User: The target is a metalloregulator ArsR/SmtB family transcription factor from Clostridia.

Target sequence: MNHLLRVFKALSDETRLRVMILLKQKKLCVYEICEILDLPQSKVSKHLSKLKDLDFVSSERKEQYMYYSLKLIDPILCDLIDDIILNITKYPQIKKDKDNLLNRVNNSDIVNLDTK

Starting minibinder: DDDDDDDDDEATLLAIRYLRNNGPAGIRAYVESDDDDDDDTRAKAKRILSNLYRFAKNDPRLFEKLFALAEAILAALQ

Predicted structure:
Amino acid sequence: MNHLLRVFKALSDETRLRVMILLKQKKLCVYEICEILDLPQSKVSKHLSKLKDLDFVSSERKEQYMYYSLKLIDPILCDLIDDIILNITKYPQIKKDKDNLLNRVNNSDIVNLDTK
Amino acid sequence: DDDDDDDDDEATLLAIRYLRNNGPAGIRAYVESDDDDDDDTRAKAKRILSNLYRFAKNDPRLFEKLFALAEAILAALQ
């Protein structure tokens, strides 16, 4: 029960949903999330903290940066996110976020990250 | 820090009950109404429903999945 309620809470804020959809596609640090979503760090950090409290994201330290990824343990949340991505033309903001992610990946030489 | 100020479990459950009891069509009427609600929990619940409606209004399949999720949550509470 608490699990289904946590899923509903995670879905109830558009910014939080945008963060989750992004992290399902790629592991990212806070700076990257802020740039892709065009949001201030305080807002992104608040939603990452909430998602971590709900147990939907994990973080790991990789050199000097903290990277976040979506935990792939909840099939209901993952199926909903996958449906949104599959129907992305119905979600203009999600489409914009994905385009920004792809542009950043194409410019990954600027960030000089290993193992792309 | 008062770390639970924006995702009130009572407000979330109230939104869930409203969605299950009124269905997708009832949610549209509620979120489009101009009714003020000076109850903090009900105001939060209306805000939750408004966000979901605005995000999912162009994808009826997603909205039906959200409705089914609300039904499942309430059934488990009984």

Model: All structures and binding outcomes here are predictions, with no laboratory measurements behind them.

User: What does D3->Q + D59->E do to the binder?

Model: It scores level with the starting design, which remains the parent sequence. Loop residue D59 has a salt bridge to target K90 and a hydrogen bond to Y91, whereas E59 sits by the like-charged target E14. Position 3 makes no lasting contact either way. New bonds from binder D6 to target K9 and K50 may offset the loss.

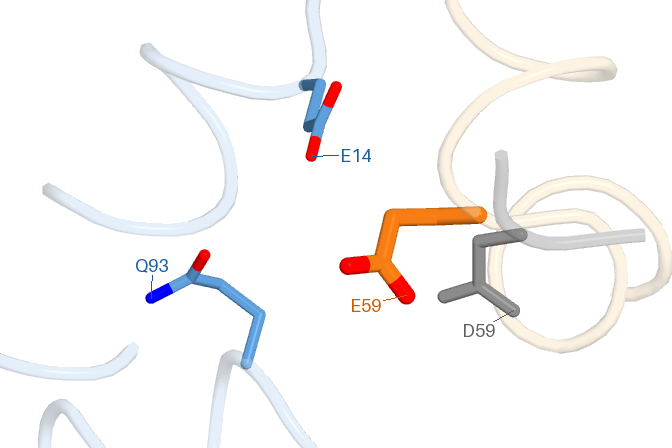
D59->E near target E14 and Q93, with the old binder overlaid on the new pose, the old side chain gray, the new one orange and target residues blue. These views use one predicted model apiece and draw its polar contacts as dashes; the discussion ignores those that don't recur across predictions.

User: And L52->Y + L62->G?

Model: This candidate scores far below the parent sequence. In helix 3, Y52 adds hydrogen bonds to the target backbone at F8 and S12. In helix 4, glycine gives up leucine's contact with target I84 and only grazes Y91. Lost hydrophobic cover and a looser helix are plausible costs, though neither replacement is isolated.

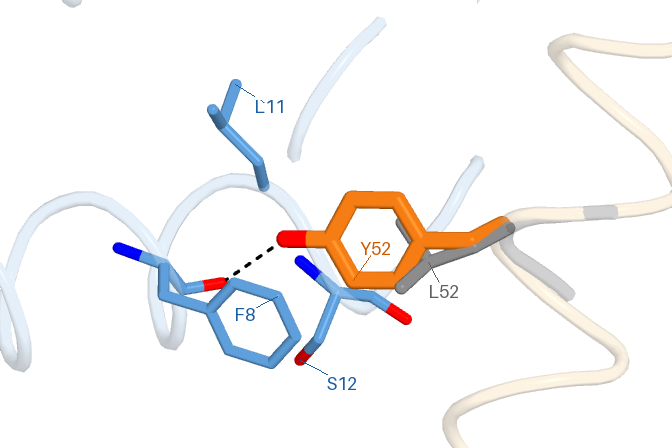
L52->Y beside target F8, L11 and S12.

User: How about F55->M + A76->L?

Model: The pair is expected to reduce affinity. The F55 ring in helix 3 reaches target E14, L17, I84, Y91 and I94, while methionine here keeps only E14. Binder D59 also loses its salt bridge to target K90. L76 gains contact with target M1 and L4, apparently too little to compensate.

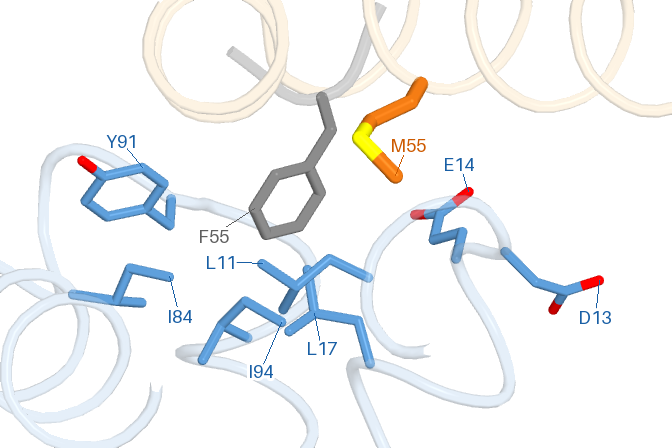
F55->M among target L11, D13, E14, L17, I84, Y91 and I94.

User: What happens with D59->E + L69->V?

Model: Predicted affinity is essentially unchanged. E59 again leaves target K90 and Y91 for E14, and the shorter V69 in helix 4 holds target F8 but loses L4. The pose shifts, and binder D3 gains a salt bridge to target R16, perhaps balancing these losses.

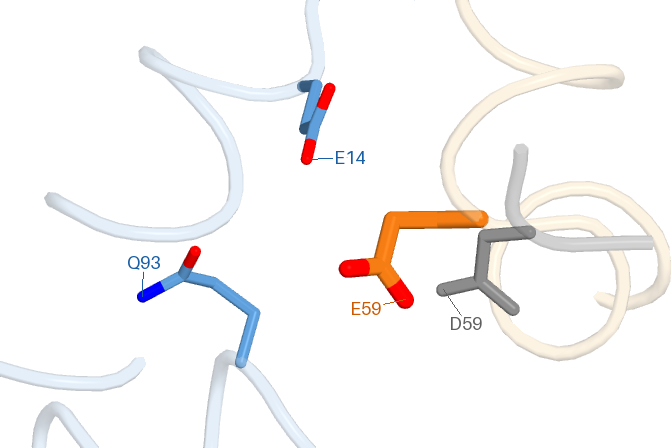
D59->E near target E14 and Q93, with the old binder overlaid on the new pose.

User: N51->D + I73->N + L77->F?

Model: These score below the parent sequence. I73 in helix 4 covers target M1, L4 and F8, but asparagine retains only L4, and F77 loses leucine's contact with M1. Position 51 just brushes target S12 either way. A polar amide probably suits this greasy patch poorly.

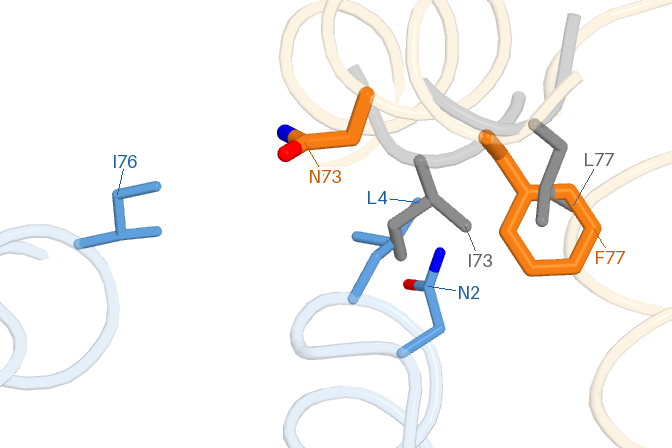
I73->N + L77->F near target N2, L4 and I76, with the old binder overlaid on the new pose.

User: What about D6->L + R61->K?

Model: The candidate roughly ties with the parent sequence. Loop residue 6 trades a glancing contact with target K50 for one against R16, and K61 drops arginine's faint touch on target D83 and N87. Neither original side chain seems to contribute much here.

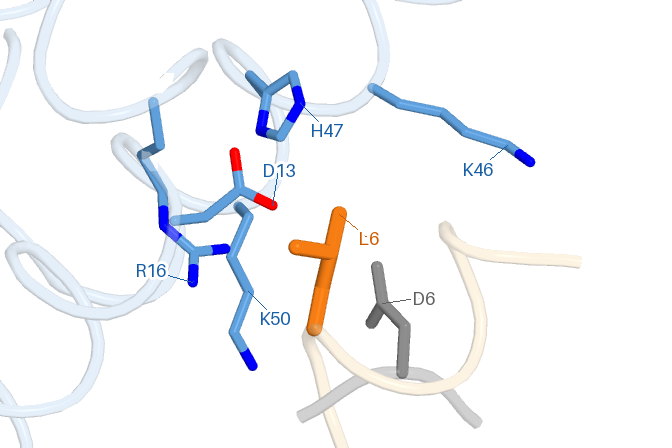
D6->L near target D13, R16, K46, H47 and K50.

User: Take F55->Y + L62->E + L77->F.

Model: Predicted affinity falls. Y55 keeps target L17, I84 and Y91 but loses E14 and I94, while F77 still meets target M1. E62 loses target I84, and putting a charge by that hydrophobic residue is one likely cost.

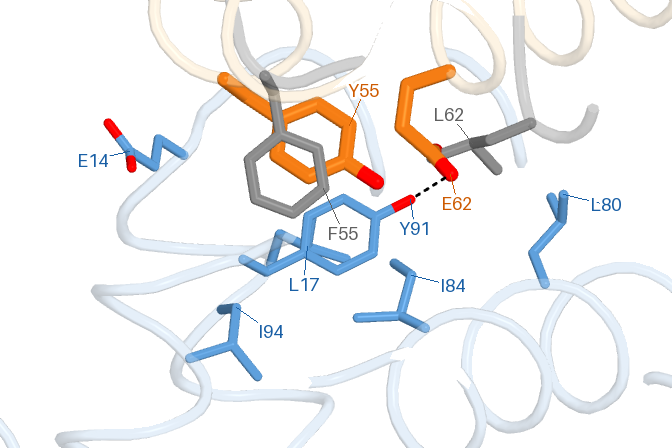
F55->Y + L62->E among target E14, L17, L80, I84, Y91 and I94.

User: And A72->R + I73->V?

Model: No real change in affinity is expected. R72 rests against target L4, which alanine hardly reaches. V73 keeps L4 and exchanges target M1 and F8 for L5, suggesting that a smaller hydrophobic residue can serve here.

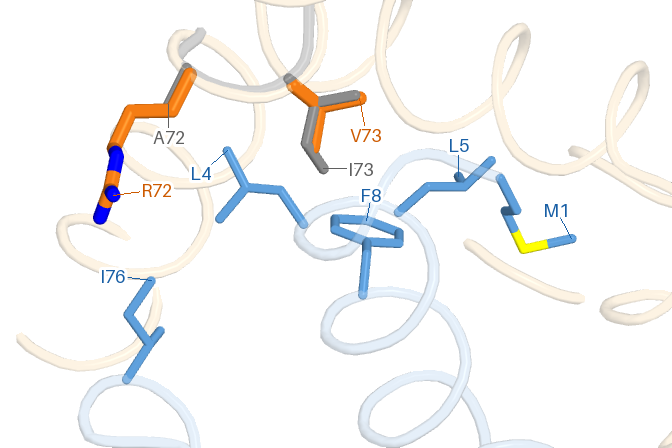
A72->R + I73->V by target M1, L4, L5, F8 and I76.

User: How does D7->N + R61->S + L62->F fare?

Model: It scores above the parent sequence and takes its place. F62 lies against target I84, though it loses Y91, preserving hydrophobic contact that glycine and glutamate lack. Loop residue N7 swaps a salt bridge to target K50 for a hydrogen bond, and S61 has no stable partner. Binder N58 and I73 also gain target K90 and L5, respectively. No single replacement can take the credit.

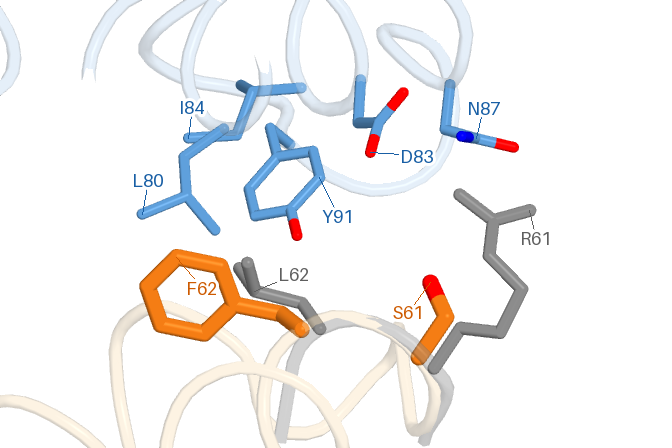
R61->S + L62->F by target L80, D83, I84, N87 and Y91.

User: What of I16->M + L52->Y + K65->Q?

Model: Together they are expected to reduce affinity. M16 touches target F8 just as isoleucine does. Y52 extends from target S12 to F8 and L11 and bonds to the F8 backbone. Q65 turns a salt bridge with target D83 into a hydrogen bond. That lost charge pairing may matter, as may fitting in the tyrosine hydroxyl.

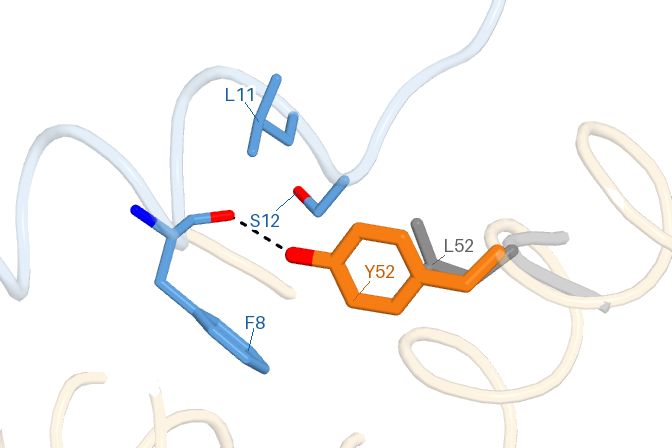
L52->Y against target F8, L11 and S12.

User: And L52->F + D59->N?

Model: This pair is expected to enhance affinity, and it becomes the parent sequence. F52 covers target F8, L11 and S12 without a hydroxyl to accommodate. N59 loses the salt bridge to target K90 but keeps the Y91 hydrogen bond and adds one to D83, which aspartate would tend to repel. Binder S61 and the F62 backbone also bond to D83, while binder K65 loses its salt bridge there.

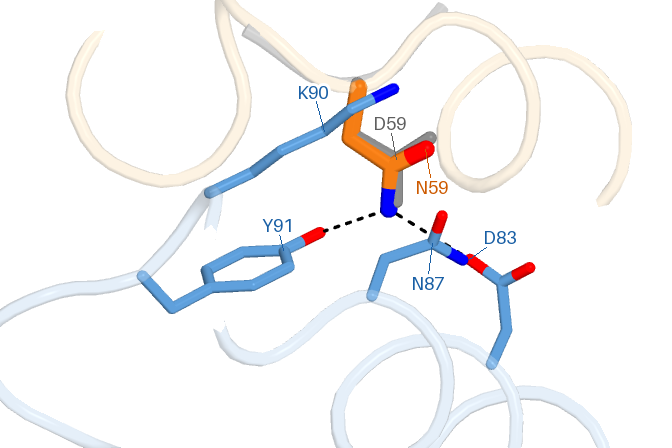
D59->N among target D83, N87, K90 and Y91.

User: What does T12->Q + P24->L + A76->E give?

Model: It scores above the parent sequence, so all three carry forward. In helix 1, Q12 leaves target F8, stays against K9 and hydrogen-bonds to S12. E76 bonds to the target M1 backbone and lies along M1 and L4, while position 24 stays off the interface. Binder R54 also gains a salt bridge to target E14. These added polar contacts plausibly help.

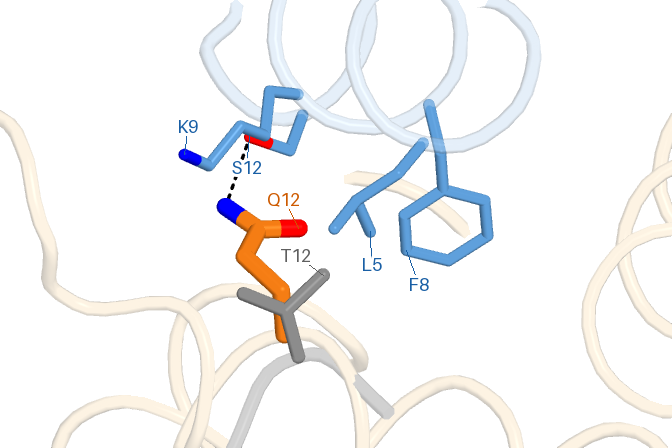
T12->Q by target L5, F8, K9 and S12.

User: Q12->W + A15->Y + P60->D?

Model: A large drop in affinity is predicted. W12 and Y15 both reach target F8, but the hydrogen bond to target S12 disappears, as does binder R54's salt bridge to target E14. D60 loses proline's light touch on target K90. The big rings may crowd the surface around F8.

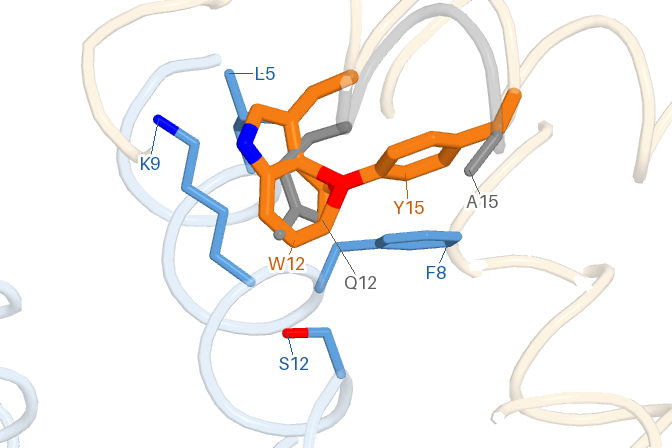
Q12->W + A15->Y by target L5, F8, K9 and S12.

User: How about I48->H + R54->N?

Model: This candidate comes in below the parent sequence. Both replacements are in helix 3. Histidine still meets target S12, but N54 cannot form arginine's salt bridge with target E14 and only skims Y91. That is the most visible loss, although histidine may also fit less well.

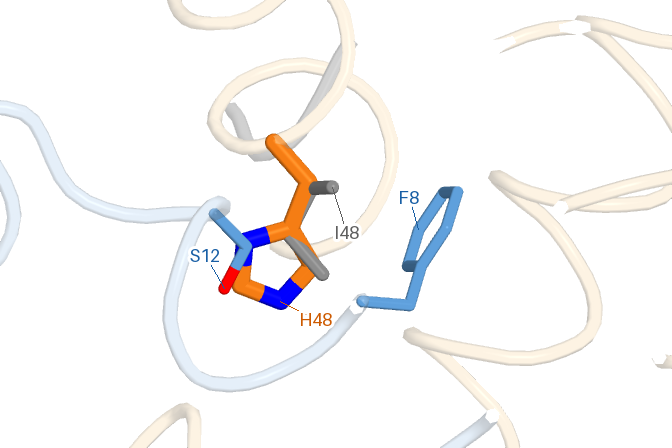
I48->H beside target F8 and S12.

User: And D3->F + D4->N + L77->V?

Model: It scores about even, leaving the parent sequence in place. F3 loses a salt bridge to target K46, N4 only grazes target K46 and K50, and V77 lets go of target M1. Binder D6 regains a salt bridge to K50, so the acidic loop may compensate for its own losses.

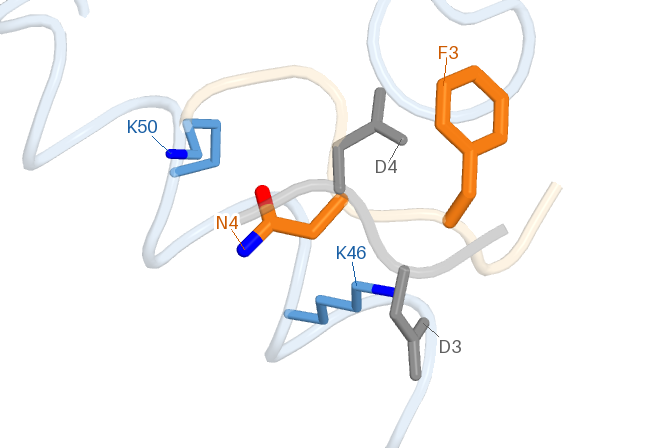
D3->F + D4->N near target K46 and K50.

User: What about D5->R + I48->G?

Model: These are expected to reduce affinity sharply. R5 loses aspartate's faint contact with target K50, and G48 no longer reaches target S12. Binder N51, R54 and M55's counterpart in this sequence, F55, lose their bonds to target S12, E14 and Y91, respectively, suggesting that glycine unsettles helix 3.

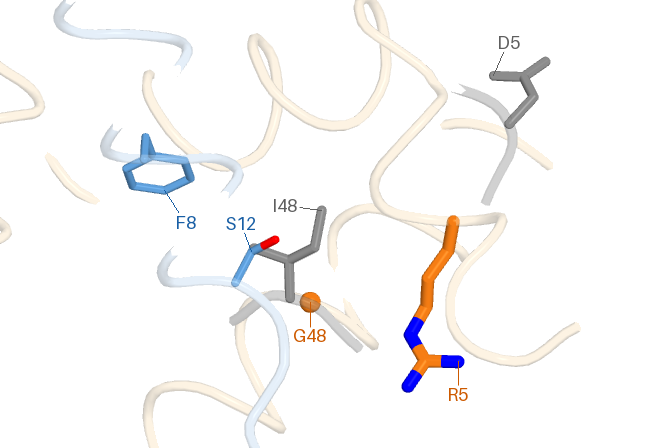
D5->R + I48->G, with target F8 and S12.

User: And I16->V + F55->M?

Model: The candidate scores above the parent sequence and replaces it. V16 keeps target F8, while binder L13 and A15 gain target L5 and F8, perhaps because helix 1 settles closer. M55 loses target E14 but retains L17 and the backbone hydrogen bond to Y91. In this parent sequence F55 already lacks its side-chain contacts with target I84 and Y91, so methionine may sacrifice less than it does in the starting design.

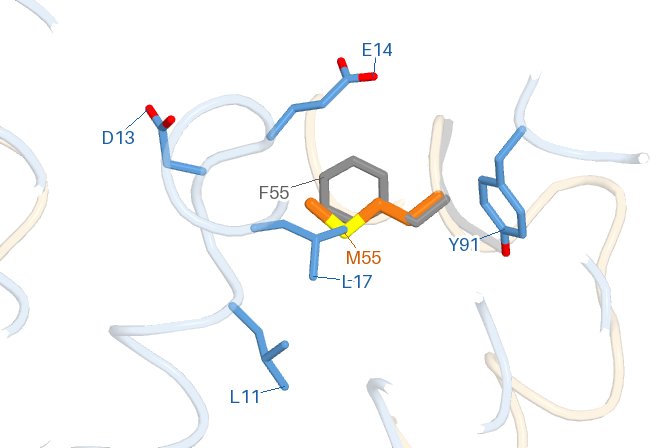
F55->M among target L11, D13, E14, L17 and Y91.

User: Which design is best overall, and what does this target want?

Model: That last candidate is best, scoring far above the start with a confidently predicted interface.

Final sequence: DDDDDDNDDEAQLLAVRYLRNNGLAGIRAYVESDDDDDDDTRAKAKRILSNFYRMAKNNPSFFEKLFALAEAILAELQ

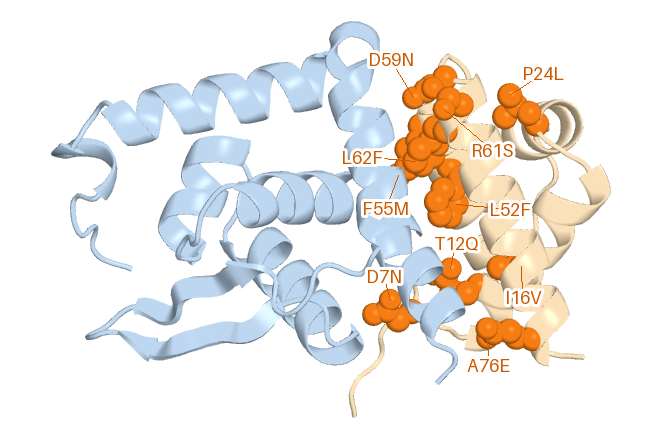
The final complex, with the target pale blue, the binder pale orange and side chains that differ from the start as orange spheres.

Because the replacements come in groups, individual preferences are inferences. The predictions favor hydrophobic cover of target L4, L5, V7, F8 and L11 by binder L13, V16, F52, L69 and I73, with F62 against target L80 and I84, and M55 against L17.

Around that core they favor matched polar partners: binder Q12 and N51 for target S12, neutral N59 for D83 and Y91, S61 for D83, and E76 for the target's N-terminal end. Binder R54 and K65 supply positive charge to target E14 and D79/D83, while acidic D6 and D9 meet target R16/K50 and K9.

They disfavor candidates with glycine at binder position 48 or 62, a charge at 62, an amide at 73, tyrosine at 52, large rings at both 12 and 15, or no positive charge at 54 or 65.